Researcher: An arginine in a target loop sits where several binder residues converge. The target is an anti-anti-sigma regulatory factor from Methylogaea oryzae, and the design is a 73-residue minibinder.

Target sequence: MGFIGRISKFESADKNTLFVRVHSRFDFRLQREFRAACHVRRYRRYVIDLGGIDCIDSAALGMLMLLYRHAGEDRRAIALIQCGSEVLEILRIARFGQFFEIAGLDAPGERSEDRSLCFAV

Starting binder: DDEKFVEALTITFNSKGKKVIILILREYDEDDPDKQTLELFINIDDKSAYQSIAKVNNLDEAISVIKKVLEEL

A model of the two together, with the target as the first chain:
């Protein structure tokens, strides 16, 4: 069902990075599952794949902020990747680039000097 | 304690030619949403960091704090 498997996770080989993919809906119903996946211990780095979602709401923004605090309030600790254009715009408007490294879907041609963002958000 | 819900709300203002954002991080009880805390942050422009300004327990207090802070800009 949609509630089972809404979040996938795996650890890097050195156990320092947690990879998390959020499927279909990132809203308040996910709070228990997201916390259980991400807050079980503190990782050096988190990679949150948002490529499976169309939108992001206040509950999702809250969950991301709670993760930021859990990770030690270090913007380099958390990367939000595969963000669609709507998600990117929401994050840009809120200036969440100071809490997270943010990357969109395949960005044509530009990579090198922007270590903070893949896009100019 | 163990299963608090969270949400983050943003409010954007134009103040003296700058885009100012207030971020409200709300934590509340799953069973009693009125048991809440509202932590307020301000970001005065895109070149500065968010700063914590207050932690309050209801929207009326939050509005009062926000008004005072915006008047001081």
């Amino acid at each position: 069902m949609g509630f089972i498997g809404r979040i996938s996770k795996f650890e890097s080989a050195d156990k320092n990075t947690l990879f998390v993919r959020v499927h279909s809906r990132f809203d308040f119903r996910l709070q228990r599952e997201f916390r259980a996946a991400c807050h079980v211990r503190r990782y050096r780095r988190y990679v949150i794949d948002l490529g499976g979602i169309d939108c992001i709401d206040s509950a999702a923004l809250g969950m991301l902020m709670l993760l930021y605090r859990h990770a030690g309030e270090d913007r380099r600790a958390i990367a939000l990747i595969q963000c669609g254009s709507e998600v990117l715009e929401i994050l840009r408007i809120a200036r969440f680039g100071q809490f997270f490294e943010i990357a969109g879907l395949d960005a044509p041609g530009e990579r090198s000097e922007d270590r903070s963002l893949c896009f100019a958000v | 304690d163990d299963e608090k819900f969270v949400e983050a709300l943003t409010i954007t203002f134009n103040s003296k030619g700058k885009k100012v954002i207030i971020l409200i991080l709300r934590e509340y009880d799953e069973d009693d949403p009125d048991k809440q805390t509202l932590e307020l942050f301000i970001n005065i422009d895109d070149k500065s960091a968010y700063q914590s300004i207050a932690k309050v327990n209801n929207l009326d207090e939050a509005i009062s704090v926000i008004k005072k802070v915006l008047e001081e800009l």

Modeller: That is the target's Arg95, met by binder Lys19, Ile21, Asn43 and Asp46. The binder's first strand runs along the target's helices, with its Val6 against target Gly62, Met63 and Leu66. All structures and binding outcomes here are computed predictions, not measured results.

Researcher: Taking the best binder so far as the baseline, what comes of p.Glu39Asp in the third strand with p.Ser48Phe in a loop?

Modeller: That mutant scores far below the start. Asp39 keeps the salt bridge to target Arg69, and Phe48 the backbone hydrogen bond to target Gln98. Elsewhere, binder Lys19 and Asn43 lose their backbone bonds to target Arg95. That may matter, but neither swap can be singled out.

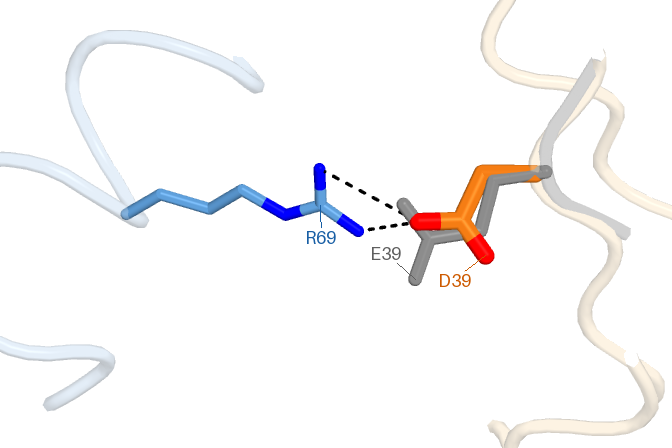
The swap p.Glu39Asp beside target Arg69, with the old side chain gray, the new one orange and the target blue. Dashes in these pictures mark polar contacts in a single prediction; the text follows the consensus of the predictions, so the two can differ.

Researcher: And p.Thr12Pro, in the first strand?

Modeller: It is predicted to be helpful and becomes the baseline. Neither residue makes steady contact with the target, and binder Ser48 loses its bond to target Gln98, so the contacts don't explain the gain.

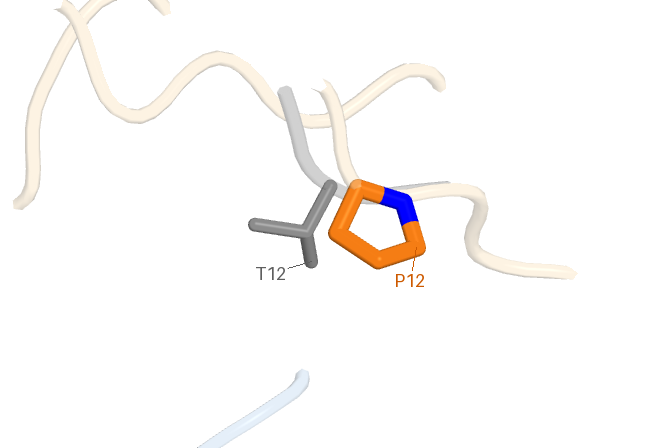
The swap p.Thr12Pro, with no target residue near enough to draw.

Researcher: What about p.Tyr50Met, in a loop?

Modeller: It is computed to be strongly unfavorable. Tyr50 rests against target Arg95, Gln98 and Phe99, hydrogen-bonds to the backbone of target Ala94, and bonds to Gln98 through its own backbone. The mutant cannot be placed reliably, perhaps because methionine offers neither ring nor hydroxyl.

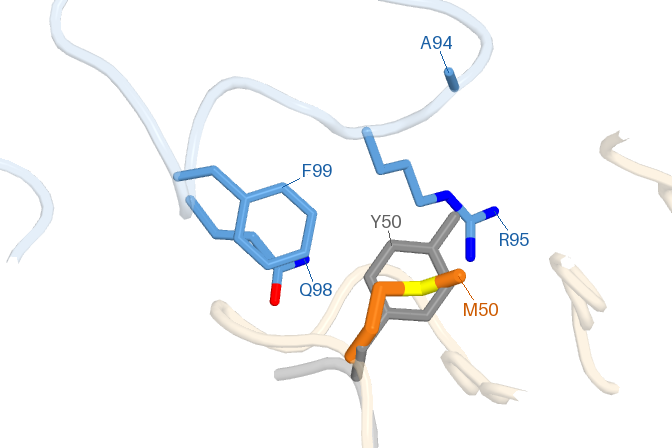
The swap p.Tyr50Met, laid onto the baseline pose, with target Ala94, Arg95, Gln98 and Phe99.

Researcher: And p.Tyr50Ser?

Modeller: It also scores far below the baseline. Ser50 touches and hydrogen-bonds to target Gln98 but misses Ala94, Arg95 and Phe99. New contacts elsewhere, including a salt bridge from binder Glu27 to target Arg69, don't compensate. A hydroxyl seems insufficient without tyrosine's reach and broad ring.

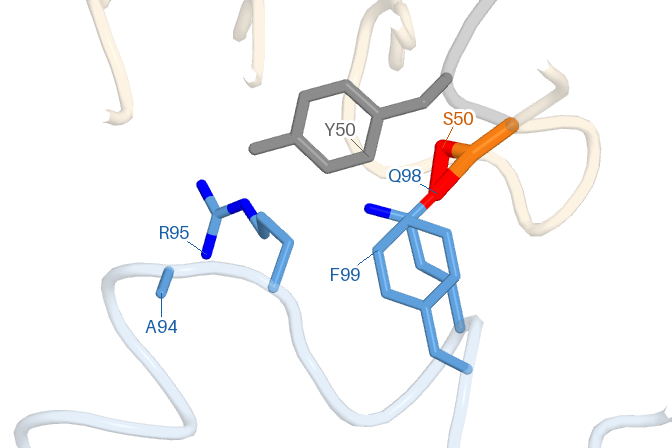
The swap p.Tyr50Ser with target Ala94, Arg95, Gln98 and Phe99.

Researcher: How about p.Glu3Asn in the opening loop with p.Lys19Arg in the second strand?

Modeller: This pair is superior by the score, and both join Pro12 in the baseline. Asn3 gives up a salt bridge to target Arg32, while binder Asp1 gains a backbone bond to target Arg35. Arg19 keeps its backbone bond to target Arg95, despite their like charges, and adds a hydrogen bond to the backbone of target Ile93. Arginine's longer reach may help, though neither swap is isolated.

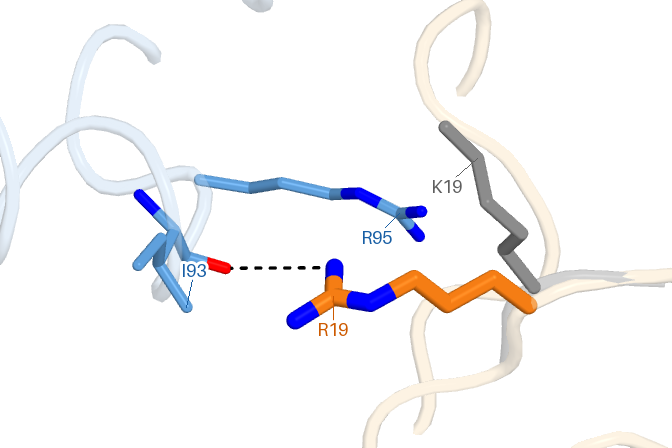
The swap p.Lys19Arg with target Ile93 and Arg95, the old binder laid onto the new pose.

Researcher: What of p.Lys4Trp in the first strand with p.Asp46Gly in a loop?

Modeller: By the model, that mutant is much less likely to bind. Trp4 retains the backbone bond to target Arg35, but Gly46 only grazes target Arg95, where aspartate packed. The bonds from binder Asp1 to target Arg35 and binder Arg19 to target Ile93 also go.

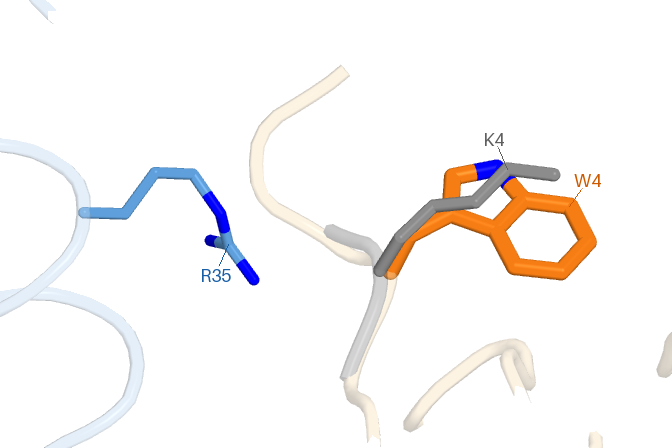
The swap p.Lys4Trp beside target Arg35.

Researcher: And p.Phe5Lys, in the first strand?

Modeller: It is predicted to be very harmful. Lysine lies against target Gln31 as phenylalanine did, so the contacts give no clear reason. Possibly a flexible positive side chain suits this arginine-bearing helix less well than a ring.

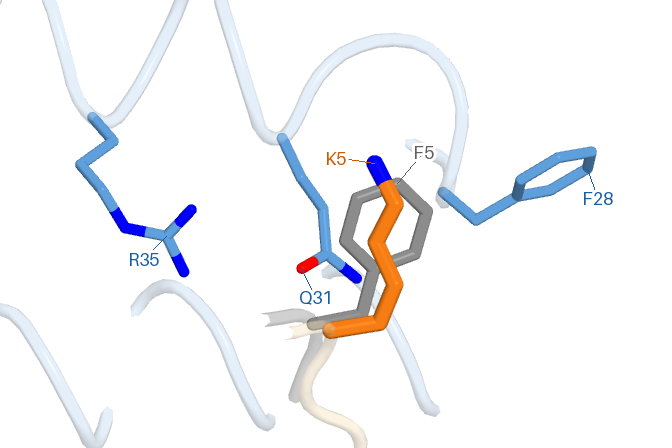
The swap p.Phe5Lys with target Phe28, Gln31 and Arg35.

Researcher: What happens with p.Ile21Arg, in the second strand, plus p.Tyr50Leu?

Modeller: The mutant is far inferior by the score, and its placement is uncertain. Ile21 sits against target Ala94 and Arg95, where another positive charge could be repelled, and leucine lacks Tyr50's ring and hydroxyl. Either could be responsible.

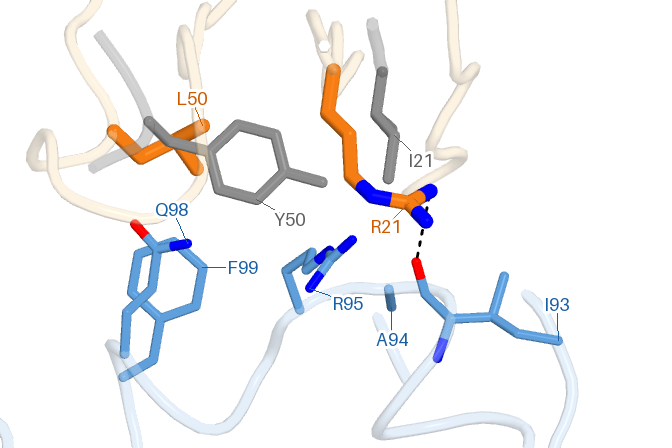
The swaps p.Tyr50Leu and p.Ile21Arg with target Ile93, Ala94, Arg95, Gln98 and Phe99.

Researcher: And p.Leu25Asp in the second strand with p.Lys47Asp in a loop?

Modeller: Together they are computed to be highly unfavorable, leaving no dependable pose. In the baseline, Leu25 just brushes target Gly62, Met65 and Arg69, and Lys47 has no steady partner. A carboxylate beside that partly nonpolar patch may be costly.

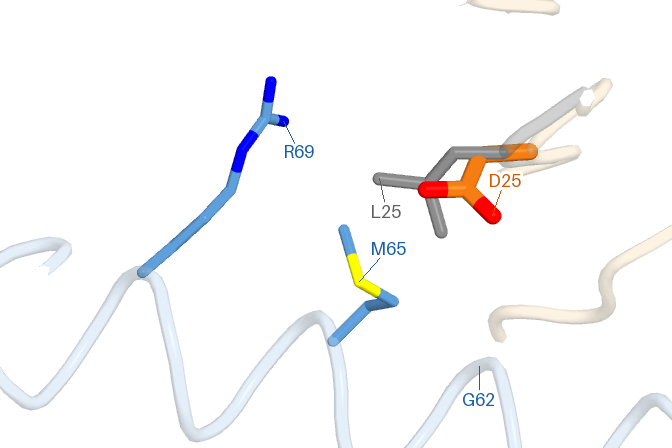
The swap p.Leu25Asp, laid onto the baseline pose, with target Gly62, Met65 and Arg69.

Researcher: What does p.Lys4Trp do alone?

Modeller: It is predicted to be harmless, scoring about level, and isn't kept. Binder Asp1 loses its bond to target Arg35, but position 4 keeps its own. That bond uses the binder's backbone, which probably explains the tolerance for a different side chain.

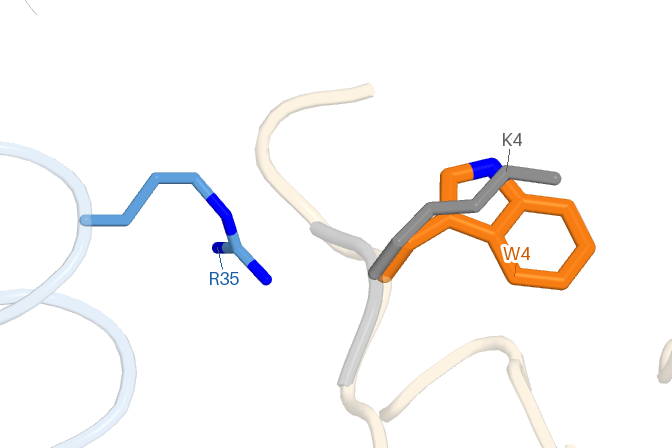
The lone swap p.Lys4Trp with target Arg35.

Researcher: How do p.Leu25Ala and p.Lys47Tyr fare?

Modeller: They score far below the baseline, with no trustworthy placement. The sparse original contacts don't account for this. Leu25 might support the binder's own fold, but Tyr47 could also be responsible.

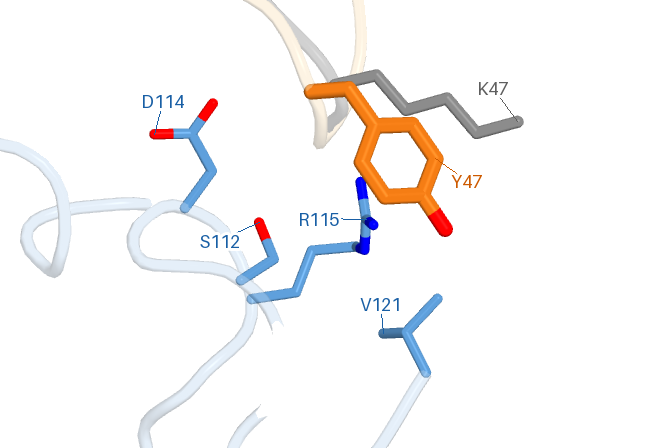
The swap p.Lys47Tyr, laid onto the baseline pose, with target Ser112, Asp114, Arg115 and Val121.

Researcher: And p.Phe5Glu with p.Ala8Gln, both in the first strand?

Modeller: The model makes binding much less likely and settles on no reliable arrangement. Ala8 bonds backbone to backbone with target Ser58 and nestles against target Leu61, where glutamine may not fit. Glu5 also removes the ring that meets target Gln31, so the cause stays open.

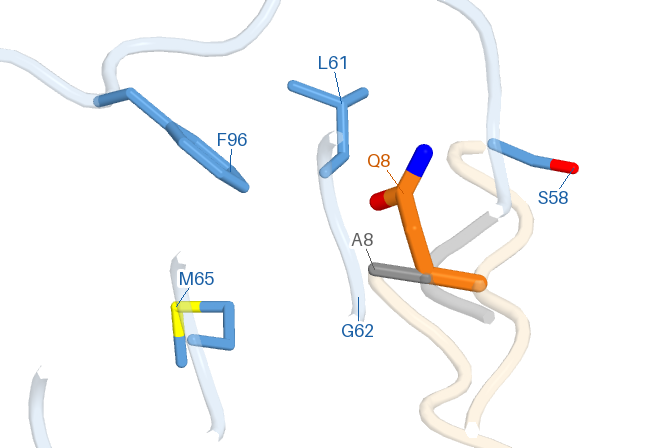
The swap p.Ala8Gln, laid onto the baseline pose, with target Ser58, Leu61, Gly62, Met65 and Phe96.

Researcher: What about p.Asp46Gly alone?

Modeller: It scores below the baseline. Gly46 hardly reaches target Arg95, binder Arg19 loses its bonds to target Ile93 and Arg95, and binder Ile21 leaves target Ala94. Glycine may loosen this region. The drop is larger alongside Trp4, so this swap seems to explain only part of that result.

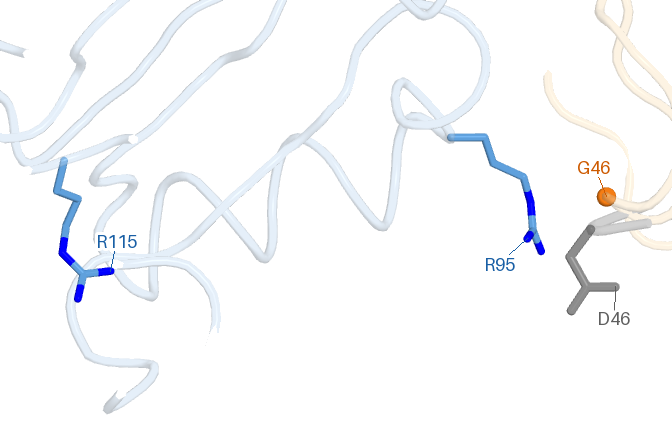
The swap p.Asp46Gly with target Arg95 and Arg115.

Researcher: And p.Phe5Tyr with p.Lys47Glu?

Modeller: The pair is computed to be roughly neutral, and the baseline stands. Tyr5 still lies on target Gln31, consistent with a preference for a ring. Binder Asp46 trades packing for a salt bridge with target Arg95. Glu47, like lysine, has no steady partner, and its tolerance here hints that losing Leu25 drives the earlier drops.

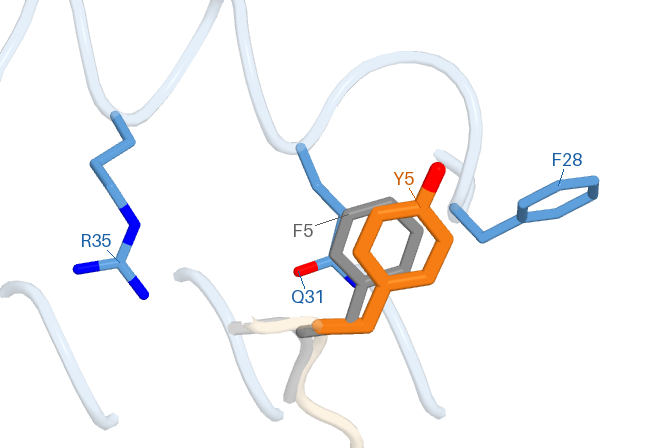
The swap p.Phe5Tyr with target Phe28, Gln31 and Arg35.

Researcher: What of p.Glu7Tyr in the first strand with p.Glu30Arg in a loop?

Modeller: That combination is predicted to be severely harmful. Tyr7 touches target Ser58 but loses glutamate's hydrogen bond to it. Arg30 replaces a salt bridge to target Arg32 with a nearby like charge. Both changes could contribute.

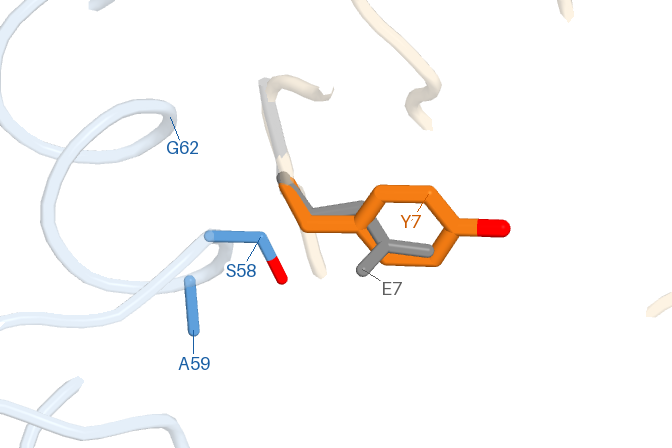
The swap p.Glu7Tyr with target Ser58, Ala59 and Gly62.

Researcher: And p.Glu30Lys with p.Lys47Glu?

Modeller: This mutant scores about the same as the baseline and isn't carried forward. Glu47 again has no steady contact. Lys30 only skims target Arg32, which instead meets binder Asp2, Asn3 and Phe5. The Glu30 salt bridge therefore looks replaceable.

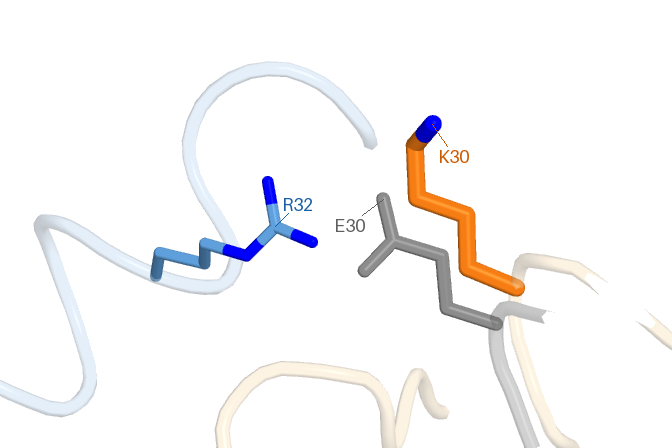
The swap p.Glu30Lys beside target Arg32.

Researcher: Which design is best overall?

Modeller: The one carrying p.Glu3Asn, p.Thr12Pro and p.Lys19Arg. It scores above the start, and its interface is predicted with confidence.

Its sequence: DDNKFVEALTIPFNSKGKRVIILILREYDEDDPDKQTLELFINIDDKSAYQSIAKVNNLDEAISVIKKVLEEL

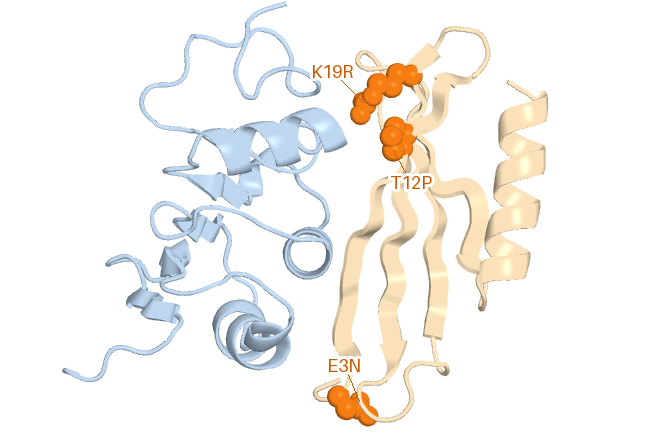
The final complex, with the target pale blue, the binder pale orange and the changed side chains Asn3, Pro12 and Arg19 as orange spheres.

Researcher: So what does this target want from a binder?

Modeller: Around target Arg95, the predictions favor binder Tyr50 for its ring and hydroxyl, and aspartate over glycine at 46. Paired swaps also suggest arginine at 19, alongside Asn3, and nonpolar Ile21 and Leu25. Along the target's helices, the predictions favor an aromatic residue at binder position 5 and, less certainly, hydrogen-bonding Glu7 and small Ala8. Binder Val6 provides nonpolar packing but is untested, and Pro12 is favored without steady contact.

Binder positions 4, 30 and 47 accept some changes. The things to avoid are losing the tyrosine at 50, putting glycine at 46 or charge at 5, and probably adding charge at 21 or 25, trimming Leu25 or crowding position 8.